Substitutions in a minibinder against a nuclear pore complex subunit

The target was a Bacteroidota protein annotated as a nuclear pore complex subunit, or possibly one domain of it. Its site was mostly helical, with a hydrophobic patch bordered by charged and polar side chains.

Target sequence: MKELKIESTPRTPFLHFDPNTGRLEMKGRSTPDNALGFFKKLFEWLAEYKLYPNKETALHIQLEYFNTSSSKCLFDIFKTLIELNGEKSKVSVVWYYNGEDDDMKETGDDYKSMINLPFTMVNTAEE

Starting binder, 82 residues: PPKPTPEQAAAEAEQRRRRMNLIQRLLGIRYAIREAGLEGIAKGLLTEEQRRAIADLLDGIRSVASDLFEIYMQEKAIARAQ

Predicted structure:
Amino acid sequence: MKELKIESTPRTPFLHFDPNTGRLEMKGRSTPDNALGFFKKLFEWLAEYKLYPNKETALHIQLEYFNTSSSKCLFDIFKTLIELNGEKSKVSVVWYYNGEDDDMKETGDDYKSMINLPFTMVNTAEE
Amino acid sequence: PPKPTPEQAAAEAEQRRRRMNLIQRLLGIRYAIREAGLEGIAKGLLTEEQRRAIADLLDGIRSVASDLFEIYMQEKAIARAQ
């Protein structure tokens, strides 16, 4: 199947989901006016990917900021990944945060508390 | 709007913690239903209609949990703006 690659805009993050490596990457800012519209391609891609996934799948999230409608979409993305996790694919999440950004760290901890997957917090800031 | 007192802020934070706990309990219920459904499928005990009903129920529960989480995030954002 084909990779999903979407370049960033001022309101939407960079997406690069590579089915051959299992590396799924989201980076930047997510403040779209229509979060469901933006994330629809990602959900459609994941639905197809789940049929024949890579043996290992890792979602890397490095968001500088995101609005609450995007946070709901992220929640749904994580639930989709939990369903993928099993015999066909070992799924994990890596959450990047700037150590000076207490809000993003707390938000990562919130997701980690709800998501039954290996969920690694990575501080990107030098301090 | 006026800033909350330390006591009001603590109560609001406790309310948000209770809401997160409710979300986690709802997800625990969903997990139990999913596991029972998978066991029933493995044992050949479920009709196609029953399998579809379970799938719809699991999706509905996920949708409710997702909406509750968005509300939680909105409340947290409001508190941080204070």

All structures and binding outcomes here were computed, and none was measured experimentally. Each variant was made from the running best, initially the starting binder, and its substitutions were kept only if predicted binding improved. Substituted residues always belong to the binder, and their contact partners to the target.

The first variant had glutamine in place of Glu70, which lay against target Thr68 and Lys72, and lysine in place of Tyr72, which hydrogen-bonded to Asp110. Bearing both, the binder was predicted to bind far less strongly. No reliable complex emerged to show which was responsible.

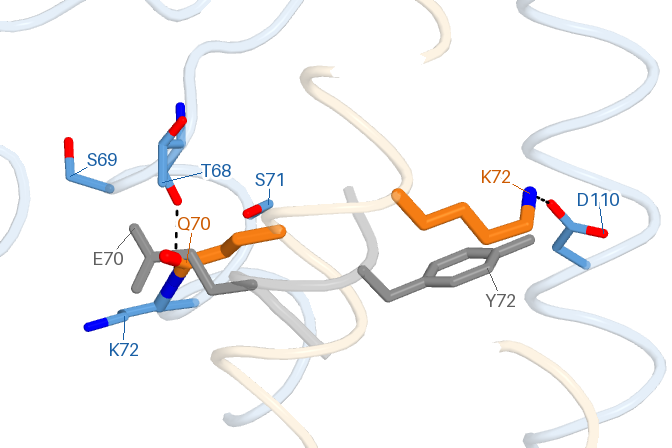
Gln70 and Lys72 near target Thr68, Lys72 and Asp110, with old side chains gray, new ones orange and target residues blue. These views use one predicted model apiece and draw its polar contacts as dashes; some don't hold up in repeat predictions, and the text doesn't count them.

Next came phenylalanine in place of Tyr72 and arginine in place of Lys76. Both old residues bonded to target Asp110, and the lysine also to Thr107. The variant was predicted to associate far less readily. Its placement was uncertain, though losing the tyrosine hydroxyl may have contributed.

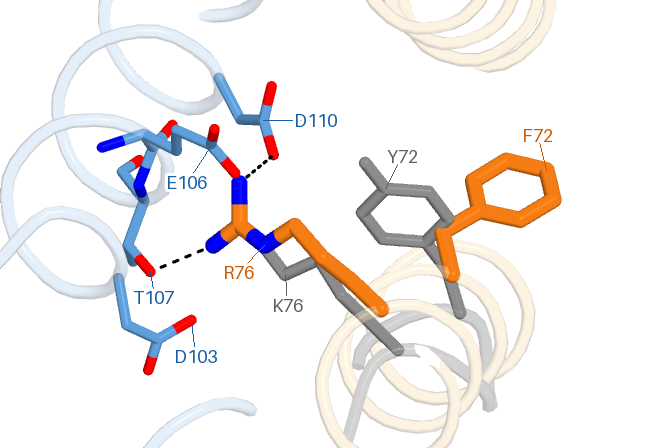
Phe72 and Arg76 near target Thr107 and Asp110.

With valine in place of Ala65, which touched target Phe75, modelled binding was much looser. No dependable arrangement was found, but the position probably lacked room for a branched side chain.

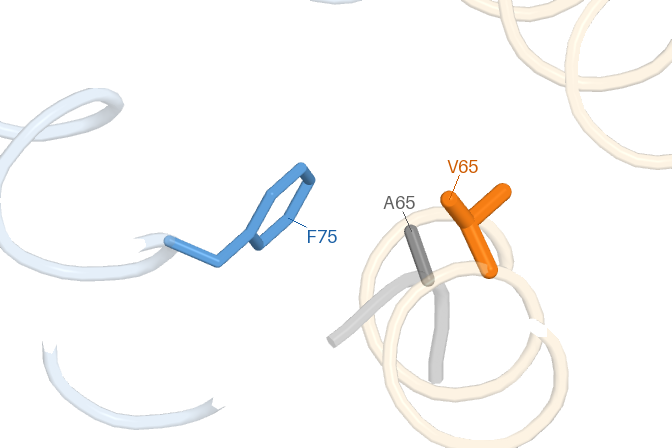
Val65 near target Phe75.

Isoleucine in place of Arg62 accompanied phenylalanine in place of Met73. The arginine had paired with target Asp76 and touched Lys79, while the methionine met Thr68 and Ser71. The predicted effect was strongly unfavorable, with no trustworthy structure to explain it.

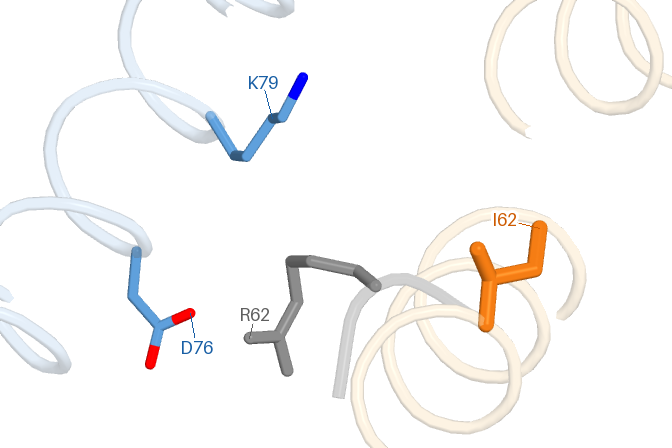
Ile62, overlaid on the earlier pose, near target Asp76 and Lys79.

Glutamate in place of Tyr72, the partner of target Asp110, came with alanine in place of Arg80, which formed salt bridges with Asp103 and Glu106. Predicted binding got far worse, and the binder could not be placed reliably. Adding negative charge and removing positive charge plausibly suited this acidic surface poorly.

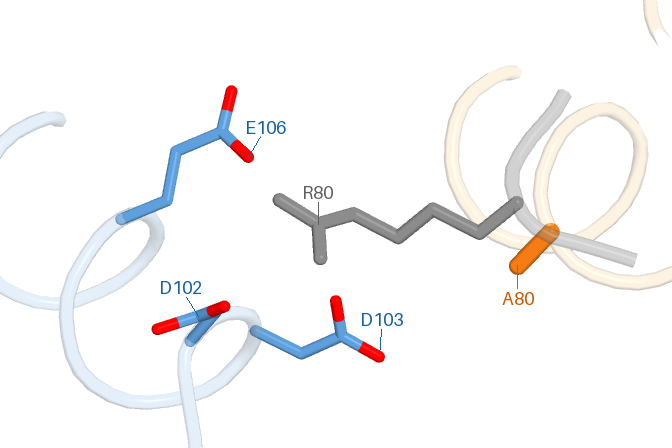
Ala80, overlaid on the earlier pose, near target Asp103 and Glu106.

Another variant had tryptophan in place of Phe69, which sat among target Ser71, Phe75, Tyr111 and Met114, and glutamine in place of Ala77, which lacked a steady partner. It was predicted to bind about as strongly as before. Tryptophan added hydrogen bonds to Tyr111 and the Ser71 backbone, and glutamine one to the target's Phe66 backbone. These perhaps only repaid the cost of displacing water.

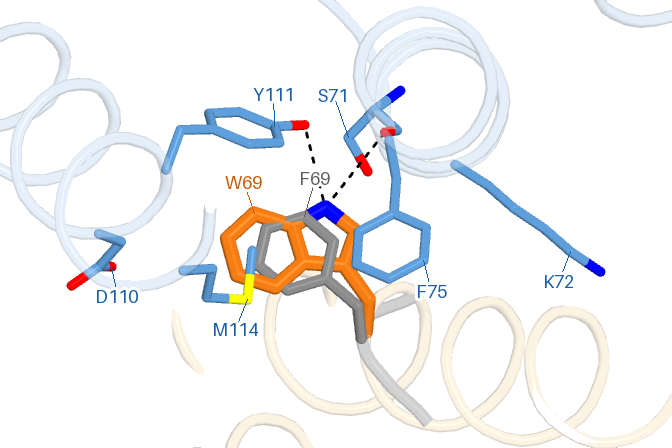
Trp69 near target Ser71, Phe75, Tyr111 and Met114.

Tryptophan in place of Ser66, which touched target Lys72 and Phe75 and bonded to Asp76, joined arginine in place of Lys76, the partner of Thr107 and Asp110. This binder was predicted to bind less strongly. Tryptophan reached Ile82 and Ile115, and arginine added salt bridges to Asp103 and Glu106. However, the binder shifted, possibly to fit the large ring, and its Leu27, Arg30 and Arg62 lost contacts.

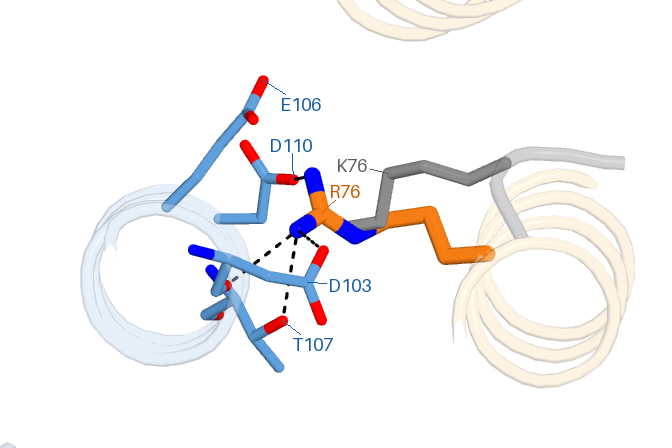
Arg76 near target Asp103, Glu106, Thr107 and Asp110.

Methionine in place of Arg62 and alanine in place of Ser66 changed two partners of target Asp76. The variant was predicted to associate more readily and became the running best. Both new side chains rested on Phe75, with methionine also along Lys79, so better nonpolar coverage was a likely reason. Neither substitution was tested alone.

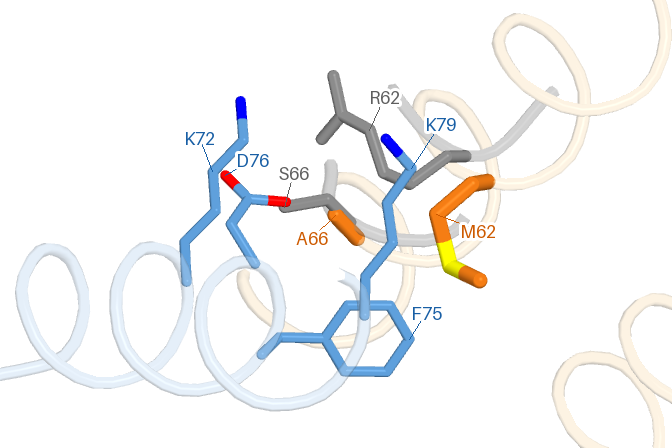
Met62 and Ala66 near target Lys72, Phe75, Asp76 and Lys79.

Arginine in place of Leu27 and methionine in place of Ala65 altered two neighbors of target Phe75, the leucine also touching Met114. Computed binding was much looser, with no reliable complex. Charge on the hydrophobic patch, crowding at position 65, or both could have been responsible.

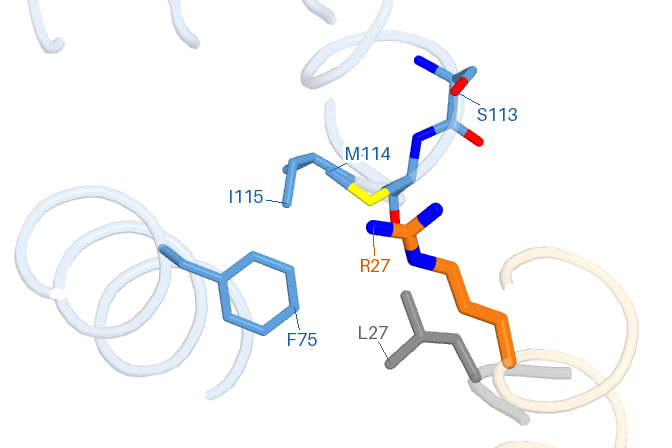
Arg27, overlaid on the earlier pose, near target Phe75 and Met114.

Isoleucine in place of Leu27 and tyrosine in place of Met62 also changed residues touching target Phe75. The predicted effect was roughly neutral. Isoleucine kept Phe75 but lost Met114, while tyrosine added hydrogen bonds to the backbone of Phe75 and Lys79. Gains and losses may have cancelled.

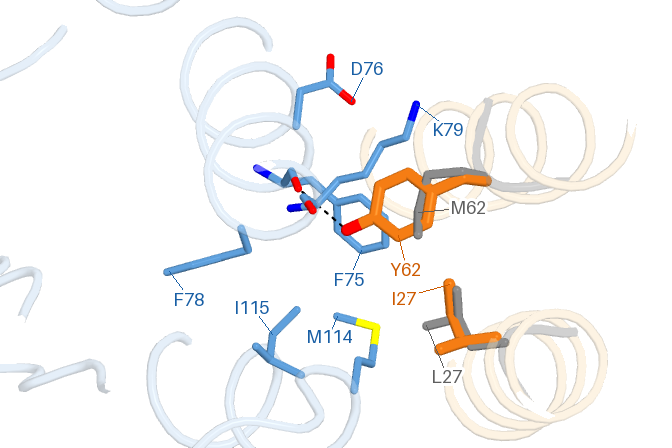
Ile27 and Tyr62 near target Phe75, Lys79 and Met114.

Tryptophan in place of Phe69, on the hydrophobic patch, was then paired with glutamate in place of Gln74, beside target Thr68. Predicted binding got worse. Tryptophan made its earlier hydrogen bonds and glutamate still touched Thr68, so the contacts did not explain the decline.

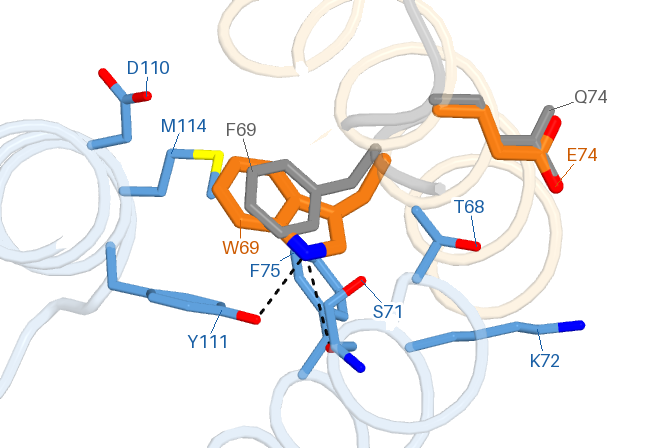
Trp69 and Glu74 near target Thr68, Phe75 and Tyr111.

Tyrosine in place of Arg30, which paired with target Glu83, came with serine in place of Ala66, which touched Lys72 and Phe75. Following these substitutions, the binder was predicted to bind far more strongly and became the running best. The restored serine bonded to Asp76, while Tyr30 only grazed Glu83. Nearby, binder Tyr31 gained contact with Ile82 and hydrogen bonds to the backbone of Met114 and Asn116, suggesting that part of the benefit was indirect.

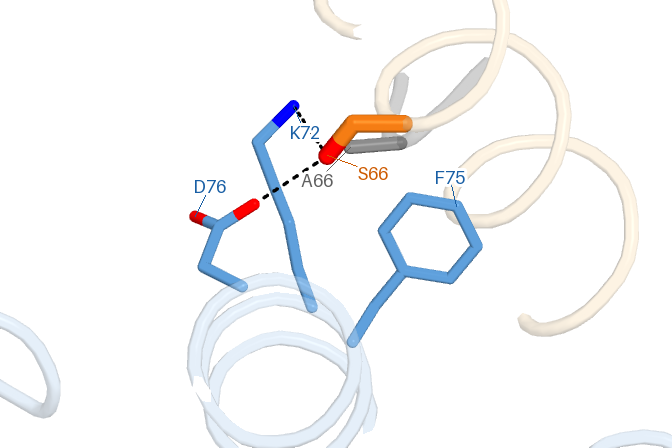
Ser66 near target Lys72, Phe75 and Asp76.

Bearing tryptophan in place of Met62, which lay on target Phe75 and Lys79, the binder was predicted to bind more strongly, and the substitution was carried forward. Tryptophan kept both contacts, reached Ile82 and hydrogen-bonded to Asp76. Its broad ring and NH group apparently suited a spot where nonpolar surface met an acid.

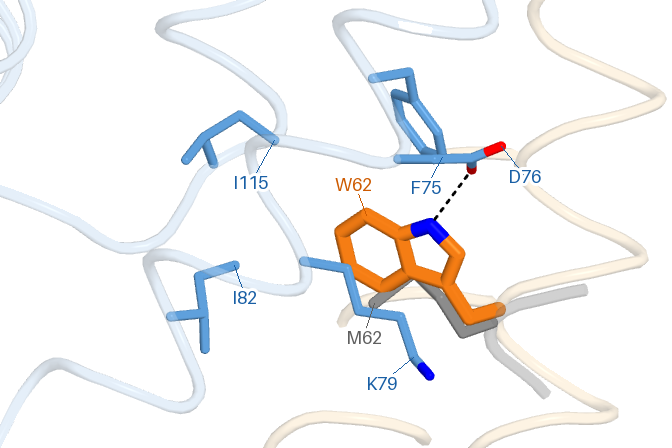
Trp62 near target Phe75, Asp76, Lys79 and Ile82.

Isoleucine in place of Trp62 changed that same partner of target Phe75, Asp76, Lys79 and Ile82. The variant was predicted to associate less readily. Isoleucine kept only Phe75 and Lys79, and binder Asp59 lost its salt bridge. The smaller side chain probably lacked reach, and it could not donate a hydrogen bond.

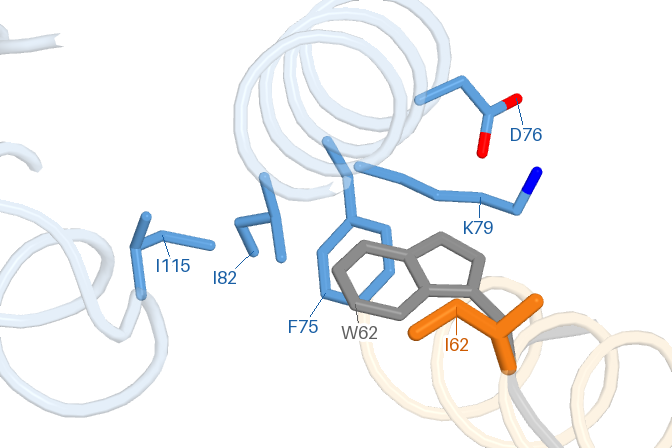
Ile62 near target Phe75, Asp76, Lys79 and Ile82.

With glutamate in place of Asp59, which paired with target Lys79 close to Glu83, and isoleucine in place of Glu70, which touched Lys72, modelled binding held about steady. Glutamate kept the salt bridge and isoleucine added Thr68. Contacts lost by binder Ala65, Ser66 and Asp67 may have offset any gain.

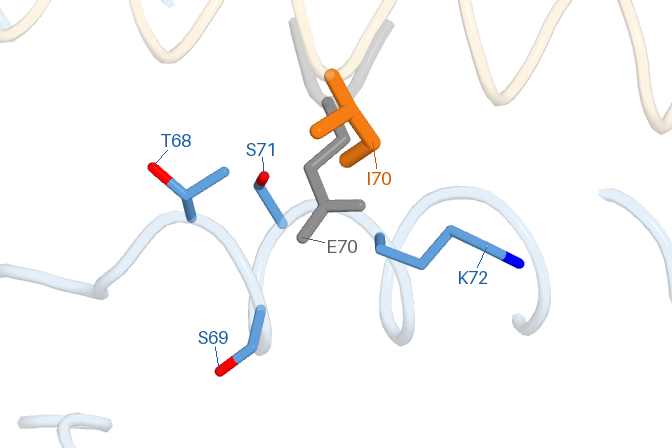
Ile70 near target Thr68 and Lys72.

Alanine in place of Ser66, by then bonded to target Lys72 and Asp76, accompanied tryptophan in place of Phe69 on the hydrophobic patch. The predicted effect was about neutral. Alanine touched Lys72 and Phe75, and tryptophan bonded to Ser71 and Tyr111, possibly trading one set of hydrogen bonds for another.

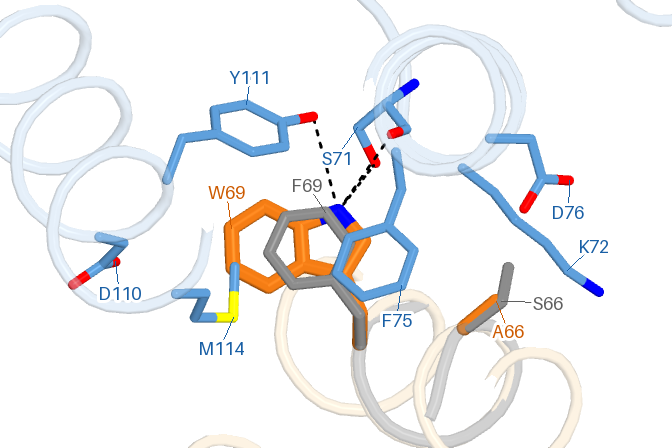
Ala66 and Trp69 near target Ser71, Phe75, Asp76 and Tyr111.

Glutamine in place of Asp67, which paired with target Lys72, came with serine in place of Arg80, which paired with Asp103 and Glu106. Predicted binding stayed about where it was, although the new residues scarcely reached the target. Those salt bridges probably contributed little, as is common where water competes for the charges.

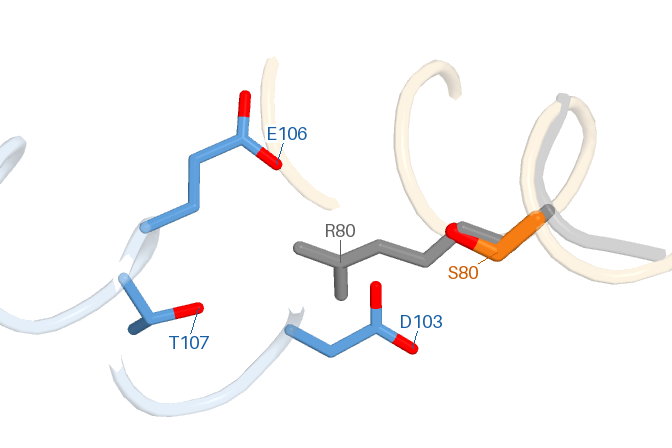
Ser80 near target Asp103, Glu106 and Thr107.

The best design overall had tyrosine in place of Arg30 and tryptophan in place of Arg62, with position 66 back to its original serine. It was predicted to bind far better than the start, through a confidently modelled interface.

Final sequence: PPKPTPEQAAAEAEQRRRRMNLIQRLLGIYYAIREAGLEGIAKGLLTEEQRRAIADLLDGIWSVASDLFEIYMQEKAIARAQ

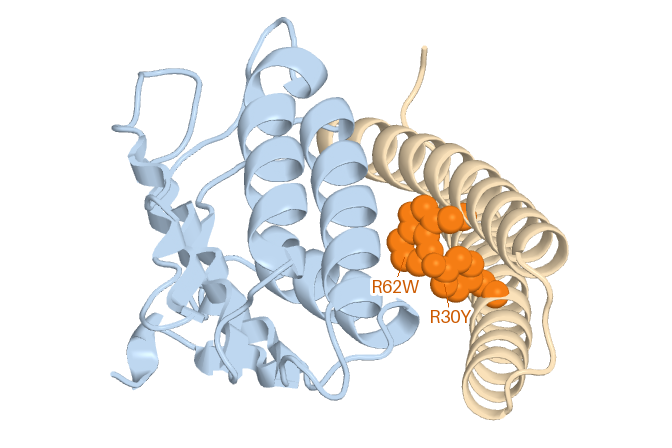
The final complex, with the target pale blue, the binder pale orange, and binder Tyr30 and Trp62 as orange spheres.

Taken together, the predictions favored covering target Phe75 and Met114 with nonpolar side chains: leucine or similar at binder position 27, a small alanine at 65 and an aromatic ring at 69, where tryptophan showed no advantage over phenylalanine. The clearest single gain was tryptophan at 62, which combined packing with a hydrogen bond to target Asp76. Around this core, the favored binder combined Tyr30 with Ser66, bonded to the target backbone through Tyr31, and met target Asp110 with Tyr72 and Lys76. The salt bridges of binder Asp67 and Arg80 appeared dispensable.

The predictions argued against enlarging binder Ala65. On the weaker evidence of paired substitutions, they also disfavored replacing its Tyr72, or introducing arginine at 27, a bulky ring at 66 or 73, or glutamate at 74.